The binding site on this CRISPR-associated protein, a Cse2-family member from Chromatiaceae, mixes greasy and charged chemistry on a mostly helical surface. Aliphatic and aromatic side chains lie among arginines, lysines and carboxylates, so a partner has to cover nonpolar patches while accommodating the charges beside them. The binder here is a 76-residue miniprotein. All structures and binding effects described are inferred by computation, and none has been observed experimentally.

Target sequence: MSTEAPDFAEYHARFERLPNGAKAGLRRAAEPDDLRDLPGLYHLFPGSRPSNQETLLAFFLPWCPELNSNTGFMTLCANSISEERIMQIARANPPDDLIALRRLVMQLHPAVGWLDLAPLLWYWGSKKTGSSKRRLVEGYYIALHKIDQGDK

Starting binder: KTITKRRFRIYKRFFDFLEELEKEDEAEDEEEEEDGDDYYSDDDDDAADFFGYGNEEYYKYYKEMFELFLKYKKEL

The starting design, which serves as the first lead, meets the target mainly through its helices 1, 3 and 4.

Q: What does p.Tyr11Ile + p.Phe17Trp + p.Phe51Leu do to the starting design?

A: The mutant is predicted to bind worse, and the current lead stays. Originally, binder Tyr11 hydrogen-bonds to target His145, Phe17 lies against target Met87, Ala90, Arg134 and Val137, and Phe51 covers target Pro119, Leu120 and Arg135. The mutations remove a hydroxyl, enlarge one ring and delete another. The mutant cannot be placed reliably, so the cause remains open.

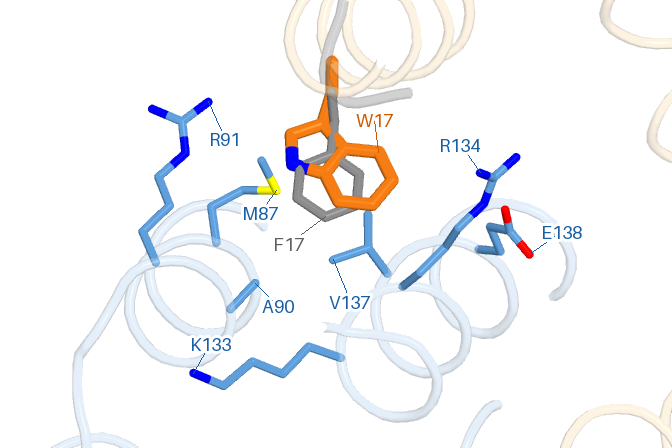
Binder p.Phe17Trp near target Met87, Ala90, Arg134 and Val137, with the old side chain gray, the new one orange and target residues blue. In every panel, a dashed line is a polar contact in that particular model; the text follows the consensus of the predictions, so the two can differ.

Q: How does p.Tyr62Met in helix 4 fare?

A: It is predicted to stabilize the complex and becomes the current lead. The tyrosine hydrogen-bonds to target Glu138 and packs against that residue and Ile142, whereas methionine holds no consistent contact. However, the binder shifts, bringing its Phe14 onto target Val137 and its Phe17 onto target Arg91. A slimmer, flexible side chain may let helix 1 settle more favorably.

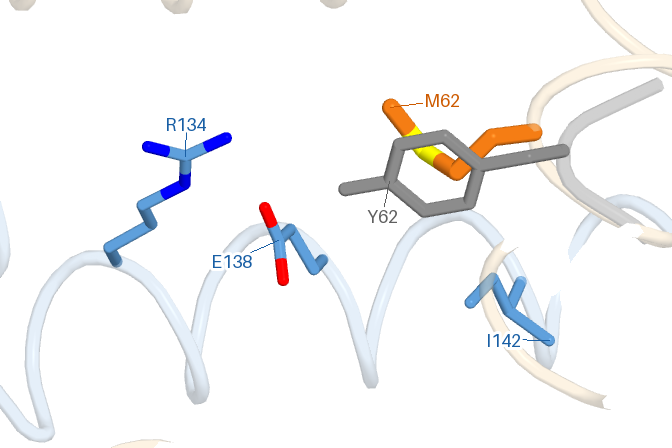
Binder p.Tyr62Met with target Arg134, Glu138 and Ile142.

Q: What follows from p.Asp25Glu in helix 1?

A: The change is predicted to be neutral and is not kept. Aspartate has no lasting partner, and the longer glutamate only grazes target Thr129. Elsewhere, binder Tyr53 gains contact with target Gly139 while binder Tyr58 loses target Ile142. Extending the same charge at the fringe seems to matter little.

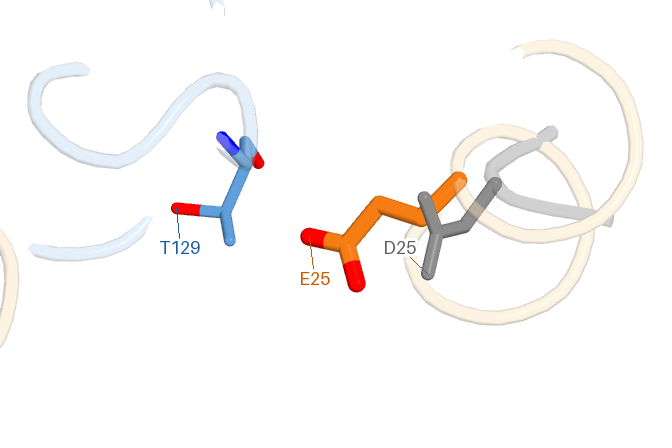
Binder p.Asp25Glu beside target Thr129.

Q: What is the effect of p.Ile10Arg + p.Tyr11Leu + p.Asp46Ile?

A: This mutant ranks better, and all three mutations enter the current lead. In helix 1, Arg10 preserves the isoleucine's packing against target Glu83 and Tyr141, reaches Leu144 and forms a salt bridge with Asp148. Arginine suits such a spot, offering a nonpolar stem and a charged tip. Binder Leu11 gives up the hydrogen bond to target His145, and position 46 in helix 3 trades a faint touch on target Tyr123 for one on Arg135. Binder Met62 now meets target Ile142. Arg10 is a plausible contributor, but its share is not isolated.

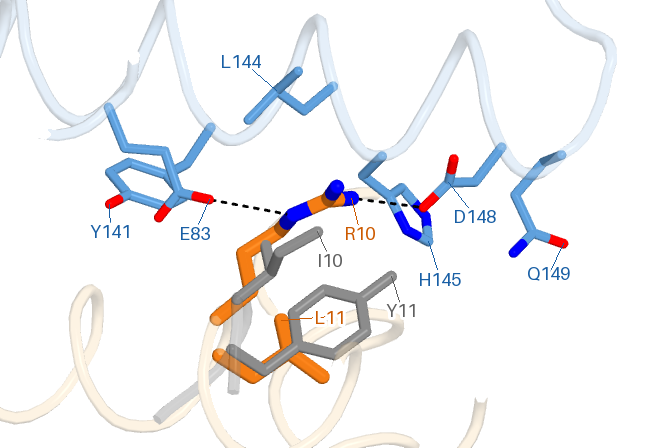
Binder p.Ile10Arg + p.Tyr11Leu with target Glu83, Tyr141, Leu144, His145 and Asp148.

Q: What happens with p.Tyr61Arg in helix 4?

A: It is predicted to destabilize the complex and is set aside. Like tyrosine, arginine packs against target Ile142 and Lys146. It adds a salt bridge with target Asp151, but also brings positive charge close to that lysine. The binder moves: its Arg7 loses a salt bridge with target Asp148, its Phe50 exchanges target Arg135 for Phe8, and its Phe51 exchanges target Gly139 for Leu120. Repulsion and rearrangement may together outweigh the new ion pair in this setting.

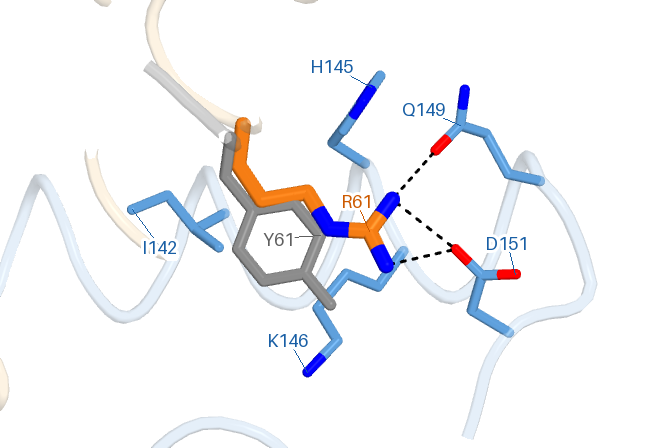
Binder p.Tyr61Arg near target Ile142, Lys146 and Asp151.

Q: How does p.Phe14Trp + p.Glu33Lys + p.Tyr58Trp compare with the current lead?

A: It ranks far worse and is dropped. In the lead, binder Phe14 rests on target Val137, Glu138 and Tyr141, while binder Tyr58 hydrogen-bonds to target Glu138 and packs against it and Ile142. Glu33, in binder helix 2, has no regular partner. Tryptophans might crowd the area around Glu138, but no dependable model of the complex emerges to separate that effect from the charge reversal.

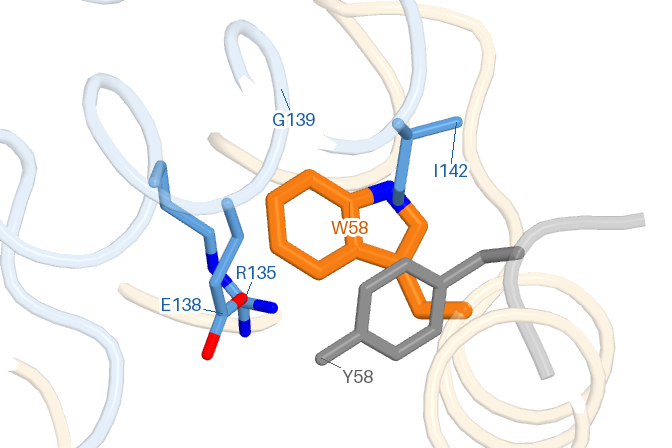
Binder p.Tyr58Trp among target Arg135, Glu138, Gly139 and Ile142.

Q: What comes of p.Lys1Gln + p.Asp49Leu + p.Tyr61Arg?

A: The combination is predicted to be beneficial and becomes the current lead. Binder residue 1 stays clear of the target in either form. In helix 3, Asp49 only brushes target Pro119, whereas Leu49 packs on both Pro119 and Tyr123, putting hydrocarbon against a nonpolar patch. Binder Arg61 retains the contacts with target Ile142 and Lys146 and again sits near like charge, but binder Glu57 now forms a salt bridge with that lysine. Since p.Tyr61Arg alone ranks worse, the gain probably depends on its companions, with Leu49 the more obvious candidate.

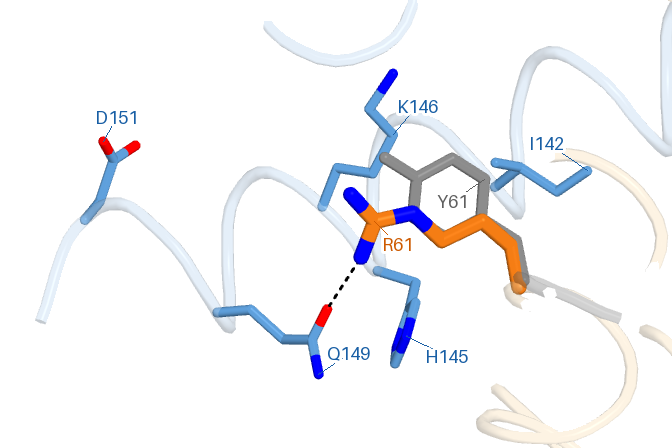
Binder p.Tyr61Arg with target Ile142, His145 and Lys146.

Q: What does p.Phe50Leu do in helix 3?

A: It is expected to hurt binding and is not adopted. Phenylalanine spans target Pro119, Leu120, Tyr123 and Arg135, and leucine keeps these except for Tyr123. Binder Ile46 picks up target Tyr123 and Thr129, evidently without making up the difference. The broad ring probably fills this patch more completely.

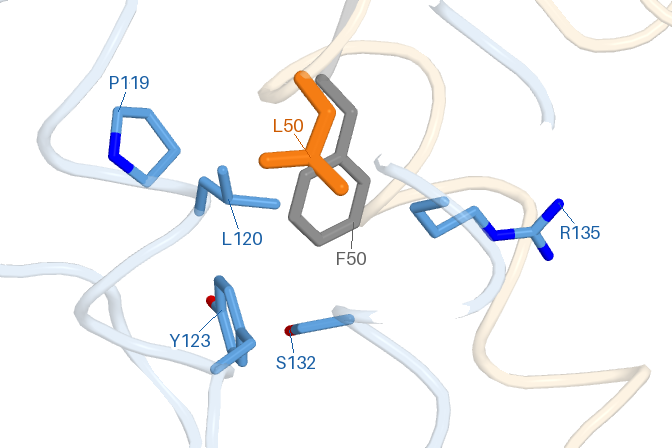
Binder p.Phe50Leu against target Pro119, Leu120, Tyr123 and Arg135.

Q: Where does p.Asp42Glu + p.Asp43Gln + p.Tyr53Leu rank?

A: It ranks worse, leaving the current lead in place. All three are binder loop positions, and 42 and 43 hold no contact before or after. Tyr53 skims target Ile142 and Lys146, while leucine packs on Ile142 alone. Binder Tyr40 also loses target Tyr123. These modest differences do not clearly explain the result.

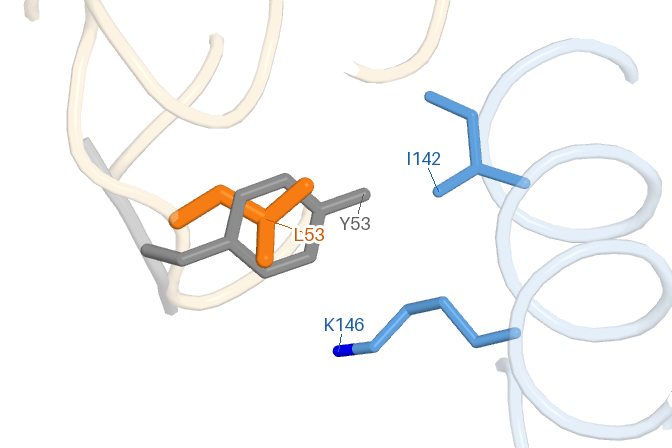
Binder p.Tyr53Leu near target Ile142 and Lys146.

Q: What is the result of p.Ala47Ile + p.Phe50Ile + p.Leu68Asn?

A: The set is predicted to be neutral and is not carried forward. Binder Ile50 loses the ring's contact with target Tyr123, but Ile47 reaches target Arg135, which alanine does not. In helix 4, Asn68 turns a slight touch on target His145 into packing and a hydrogen bond, as binder Glu64 loses its own bond there. In the shifted pose, binder Ile46 moves from target Arg135 to Tyr123, binder Tyr40 leaves that tyrosine, and binder Arg7 bonds to the backbone of target Asp148. Gains and losses appear to cancel.

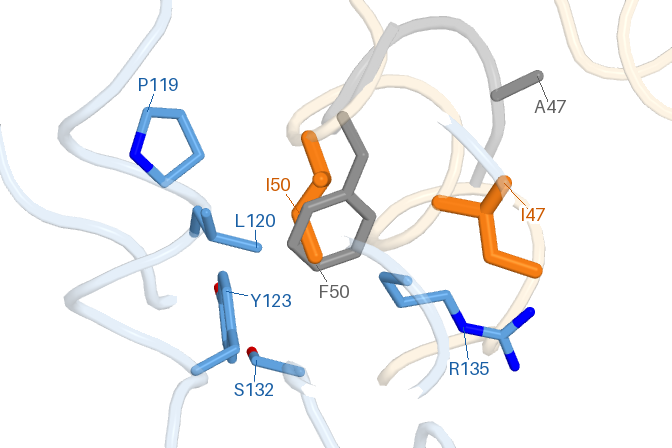
Binder p.Phe50Ile + p.Ala47Ile with target Pro119, Leu120, Tyr123 and Arg135.

Q: How does the complex respond to p.Phe17Pro + p.Tyr40His + p.Phe50Glu?

A: The mutant is predicted to bind far worse and is discarded. The lead's Phe17 covers target Met87, Ala90, Arg91 and Val137, while its Tyr40 and Phe50 both contact target Tyr123. Proline can disrupt helix 1, and glutamate would bring charge to the greasy patch around target Pro119 and Leu120. Either could be costly, though the mutant's placement is too uncertain to tell.

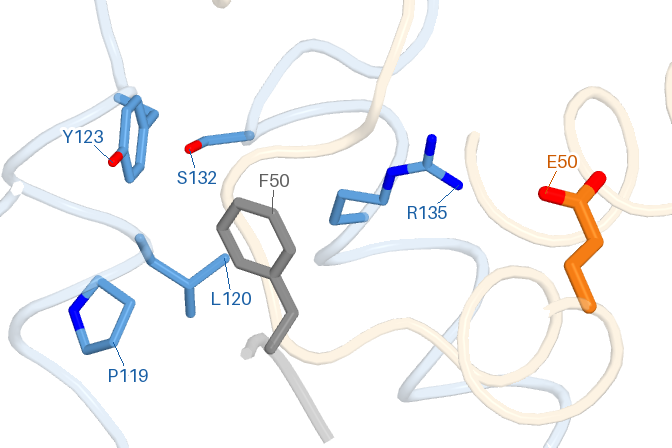
Binder p.Phe50Glu, laid onto the earlier design's pose, near target Pro119, Leu120, Tyr123 and Arg135.

Q: What about p.Ile46Val in helix 3?

A: It ranks about level with the current lead, which keeps isoleucine. Both branched side chains pack against target Arg135, so the extra carbon seems dispensable.

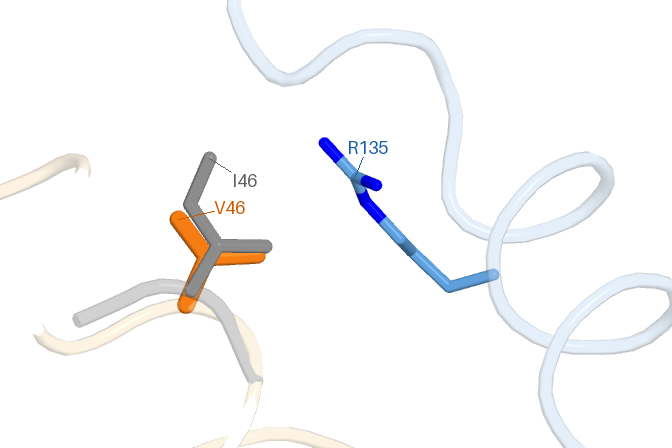
Binder p.Ile46Val beside target Arg135.

Q: What does p.Phe14Ile + p.Tyr39Leu + p.Glu64Tyr bring?

A: It is predicted to be strongly deleterious and is rejected. Binder Ile14 retains target Val137 and Tyr141 but misses Glu138, which the ring reaches. Binder Tyr64 packs on target His145 without the glutamate's hydrogen bond. Loop residue Leu39 sits more firmly on target Tyr123 than its predecessor. Binder Tyr58 gains a hydrogen bond to target Arg135, while binder Glu57 loses its salt bridge with target Lys146. Reduced coverage and lost polar pairings may share the blame.

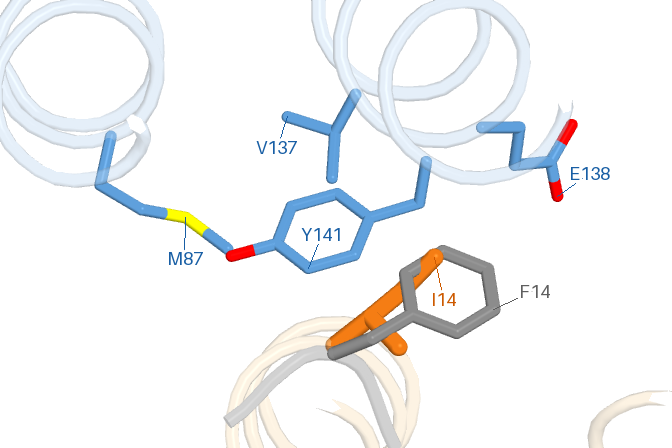
Binder p.Phe14Ile with target Val137, Glu138 and Tyr141.

Q: How does p.Arg7Asn + p.Asp25Asn + p.Phe50Tyr perform?

A: It ranks far worse and is not retained. Binder position 7 grazes target Asp148 either way, and position 25 moves its faint contact from target Lys127 to Thr129. Tyr50 keeps target Pro119 and finds Phe8, but abandons Leu120, Tyr123 and Arg135. As the binder shifts, its Tyr40, Ile46 and Leu49 lose contacts, while its Ala47 and Phe51 move onto the Pro119 to Tyr123 patch. The added hydroxyl may fit poorly there, although it is not tested alone.

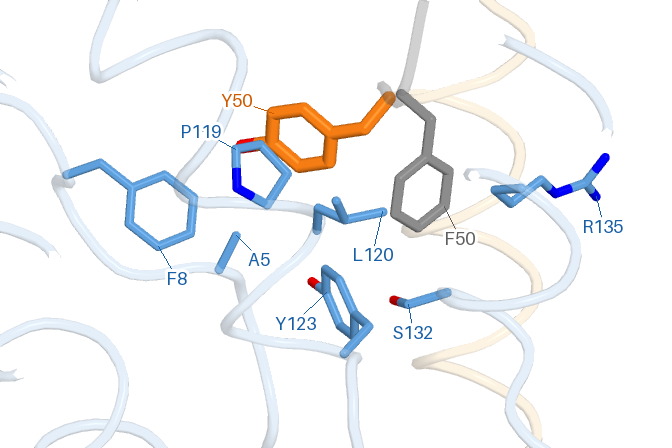
Binder p.Phe50Tyr among target Phe8, Pro119, Leu120, Tyr123 and Arg135.

Q: What difference does p.Arg7His make in helix 1?

A: It is predicted to leave binding essentially unchanged, so arginine stays. Both side chains make only marginal contact with target Asp148, and binder Arg13 gains packing on target Met87. A full positive charge at position 7 appears unnecessary in this lead.

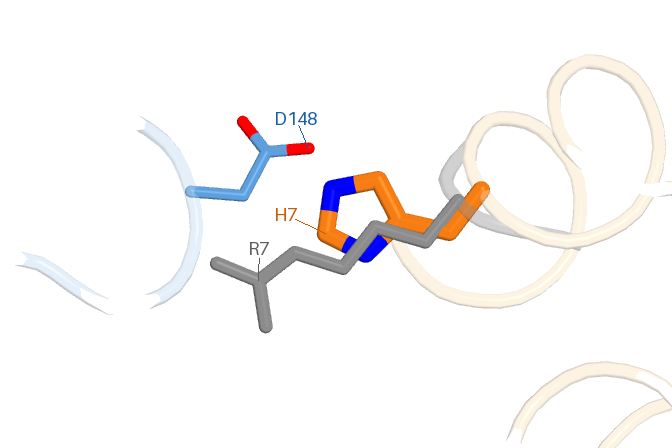
Binder p.Arg7His near target Asp148.

Q: And p.Leu21Lys, in the same helix?

A: It is predicted to destabilize the complex severely and is not kept. Leucine packs against target Arg134, whose side chain has a hydrocarbon stem as well as a positive tip. Lysine would put like charge next to it. Repulsion is a reasonable inference, but the mutant yields no trustworthy arrangement in which to check it.

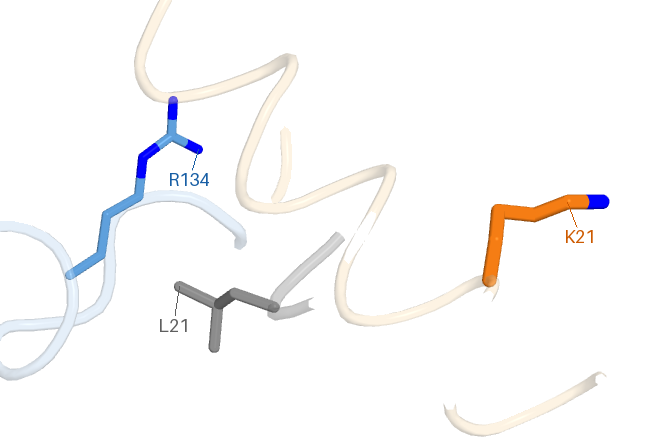
Binder p.Leu21Lys, laid onto the earlier design's pose, beside target Arg134.

Q: What does p.Asp43Gln do by itself?

A: It is predicted to be neutral, and the current lead is unchanged. Neither version of this loop residue engages the target consistently. Binder Tyr40 loses target Tyr123 at no apparent cost, which suggests that the earlier loop mutant suffers from p.Asp42Glu, p.Tyr53Leu or the combination.

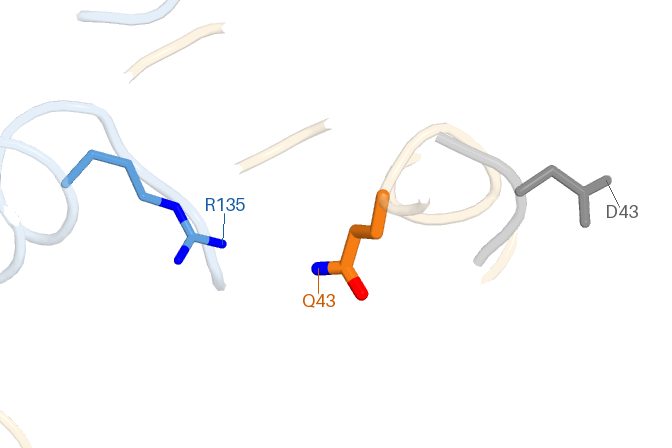
Binder p.Asp43Gln near target Arg135, with the old binder laid onto the new pose.

Q: What is the outcome of p.Arg13Tyr + p.Glu33Asp + p.Tyr58Asn?

A: The mutations are expected to hurt binding greatly and are left out. Binder Tyr13 packs on target Met87 but forfeits the arginine's salt bridge with Glu83. Binder Asn58 keeps target Ile142 yet loses both the hydrogen bond and the packing with Glu138. Position 33 remains uninvolved. The pose changes, with binder Leu18 and Ile46 gaining contacts while Tyr40, Leu49 and Phe51 lose some. Leaving both target glutamates without these partners may explain the decline.

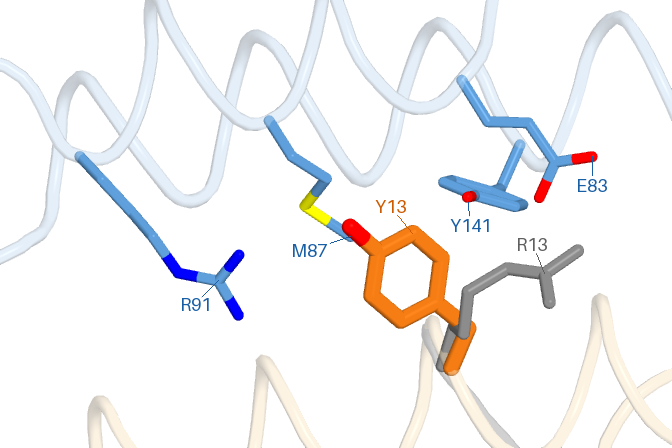
Binder p.Arg13Tyr with target Glu83, Met87, Arg91 and Tyr141.

The best design overall carries p.Lys1Gln + p.Ile10Arg + p.Tyr11Leu + p.Asp46Ile + p.Asp49Leu + p.Tyr61Arg + p.Tyr62Met. It is predicted to bind far better than the start, and its interface is modelled with confidence.

Final binder: QTITKRRFRRLKRFFDFLEELEKEDEAEDEEEEEDGDDYYSDDDDIAALFFGYGNEEYYKRMKEMFELFLKYKKEL

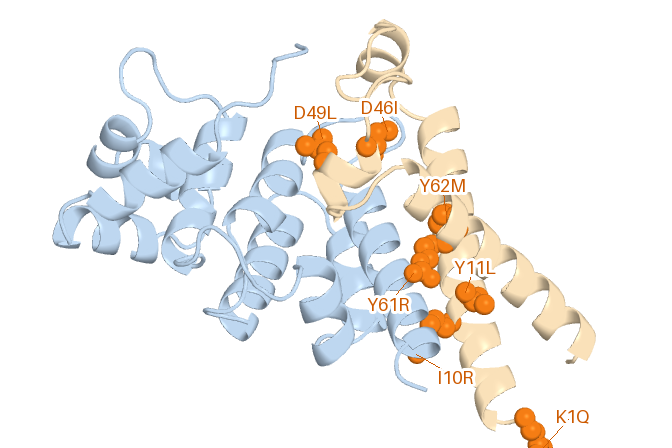
The whole final complex, with the target pale blue, the binder pale orange and side chains that differ from the start as orange spheres.

Q: What does this target want from a binder?

A: The predictions favor nonpolar packing bordered by matched charges. In helix 1, binder Phe14 and Phe17 cover the target surface around Met87, Val137 and Tyr141, and Leu21 offers an uncharged partner to target Arg134. Beside them, binder Arg10 and Arg13 pair with target Glu83, Arg10 also reaches target Asp148, and binder Glu20 pairs with target Arg91.

In helix 3, the favored arrangement is Leu49 and Phe50 over target Pro119 and Tyr123, with binder Phe51 and either isoleucine or valine at 46 against target Arg135. In helix 4, methionines at 62 and 65 lie on target Ile142, while binder Tyr58, Glu57 and Glu64 supply polar partners for target Glu138, Lys146 and His145, respectively.

The clearest predicted liabilities are lysine at binder position 21, leucine alone in place of Phe50, and Arg61 introduced without accompanying changes. Replacing Phe14, Phe17 or Tyr58 also looks risky, though that evidence comes only from combined mutations. Peripheral binder positions 7, 25 and 43 tolerate the single substitutions tried, with no predicted gain.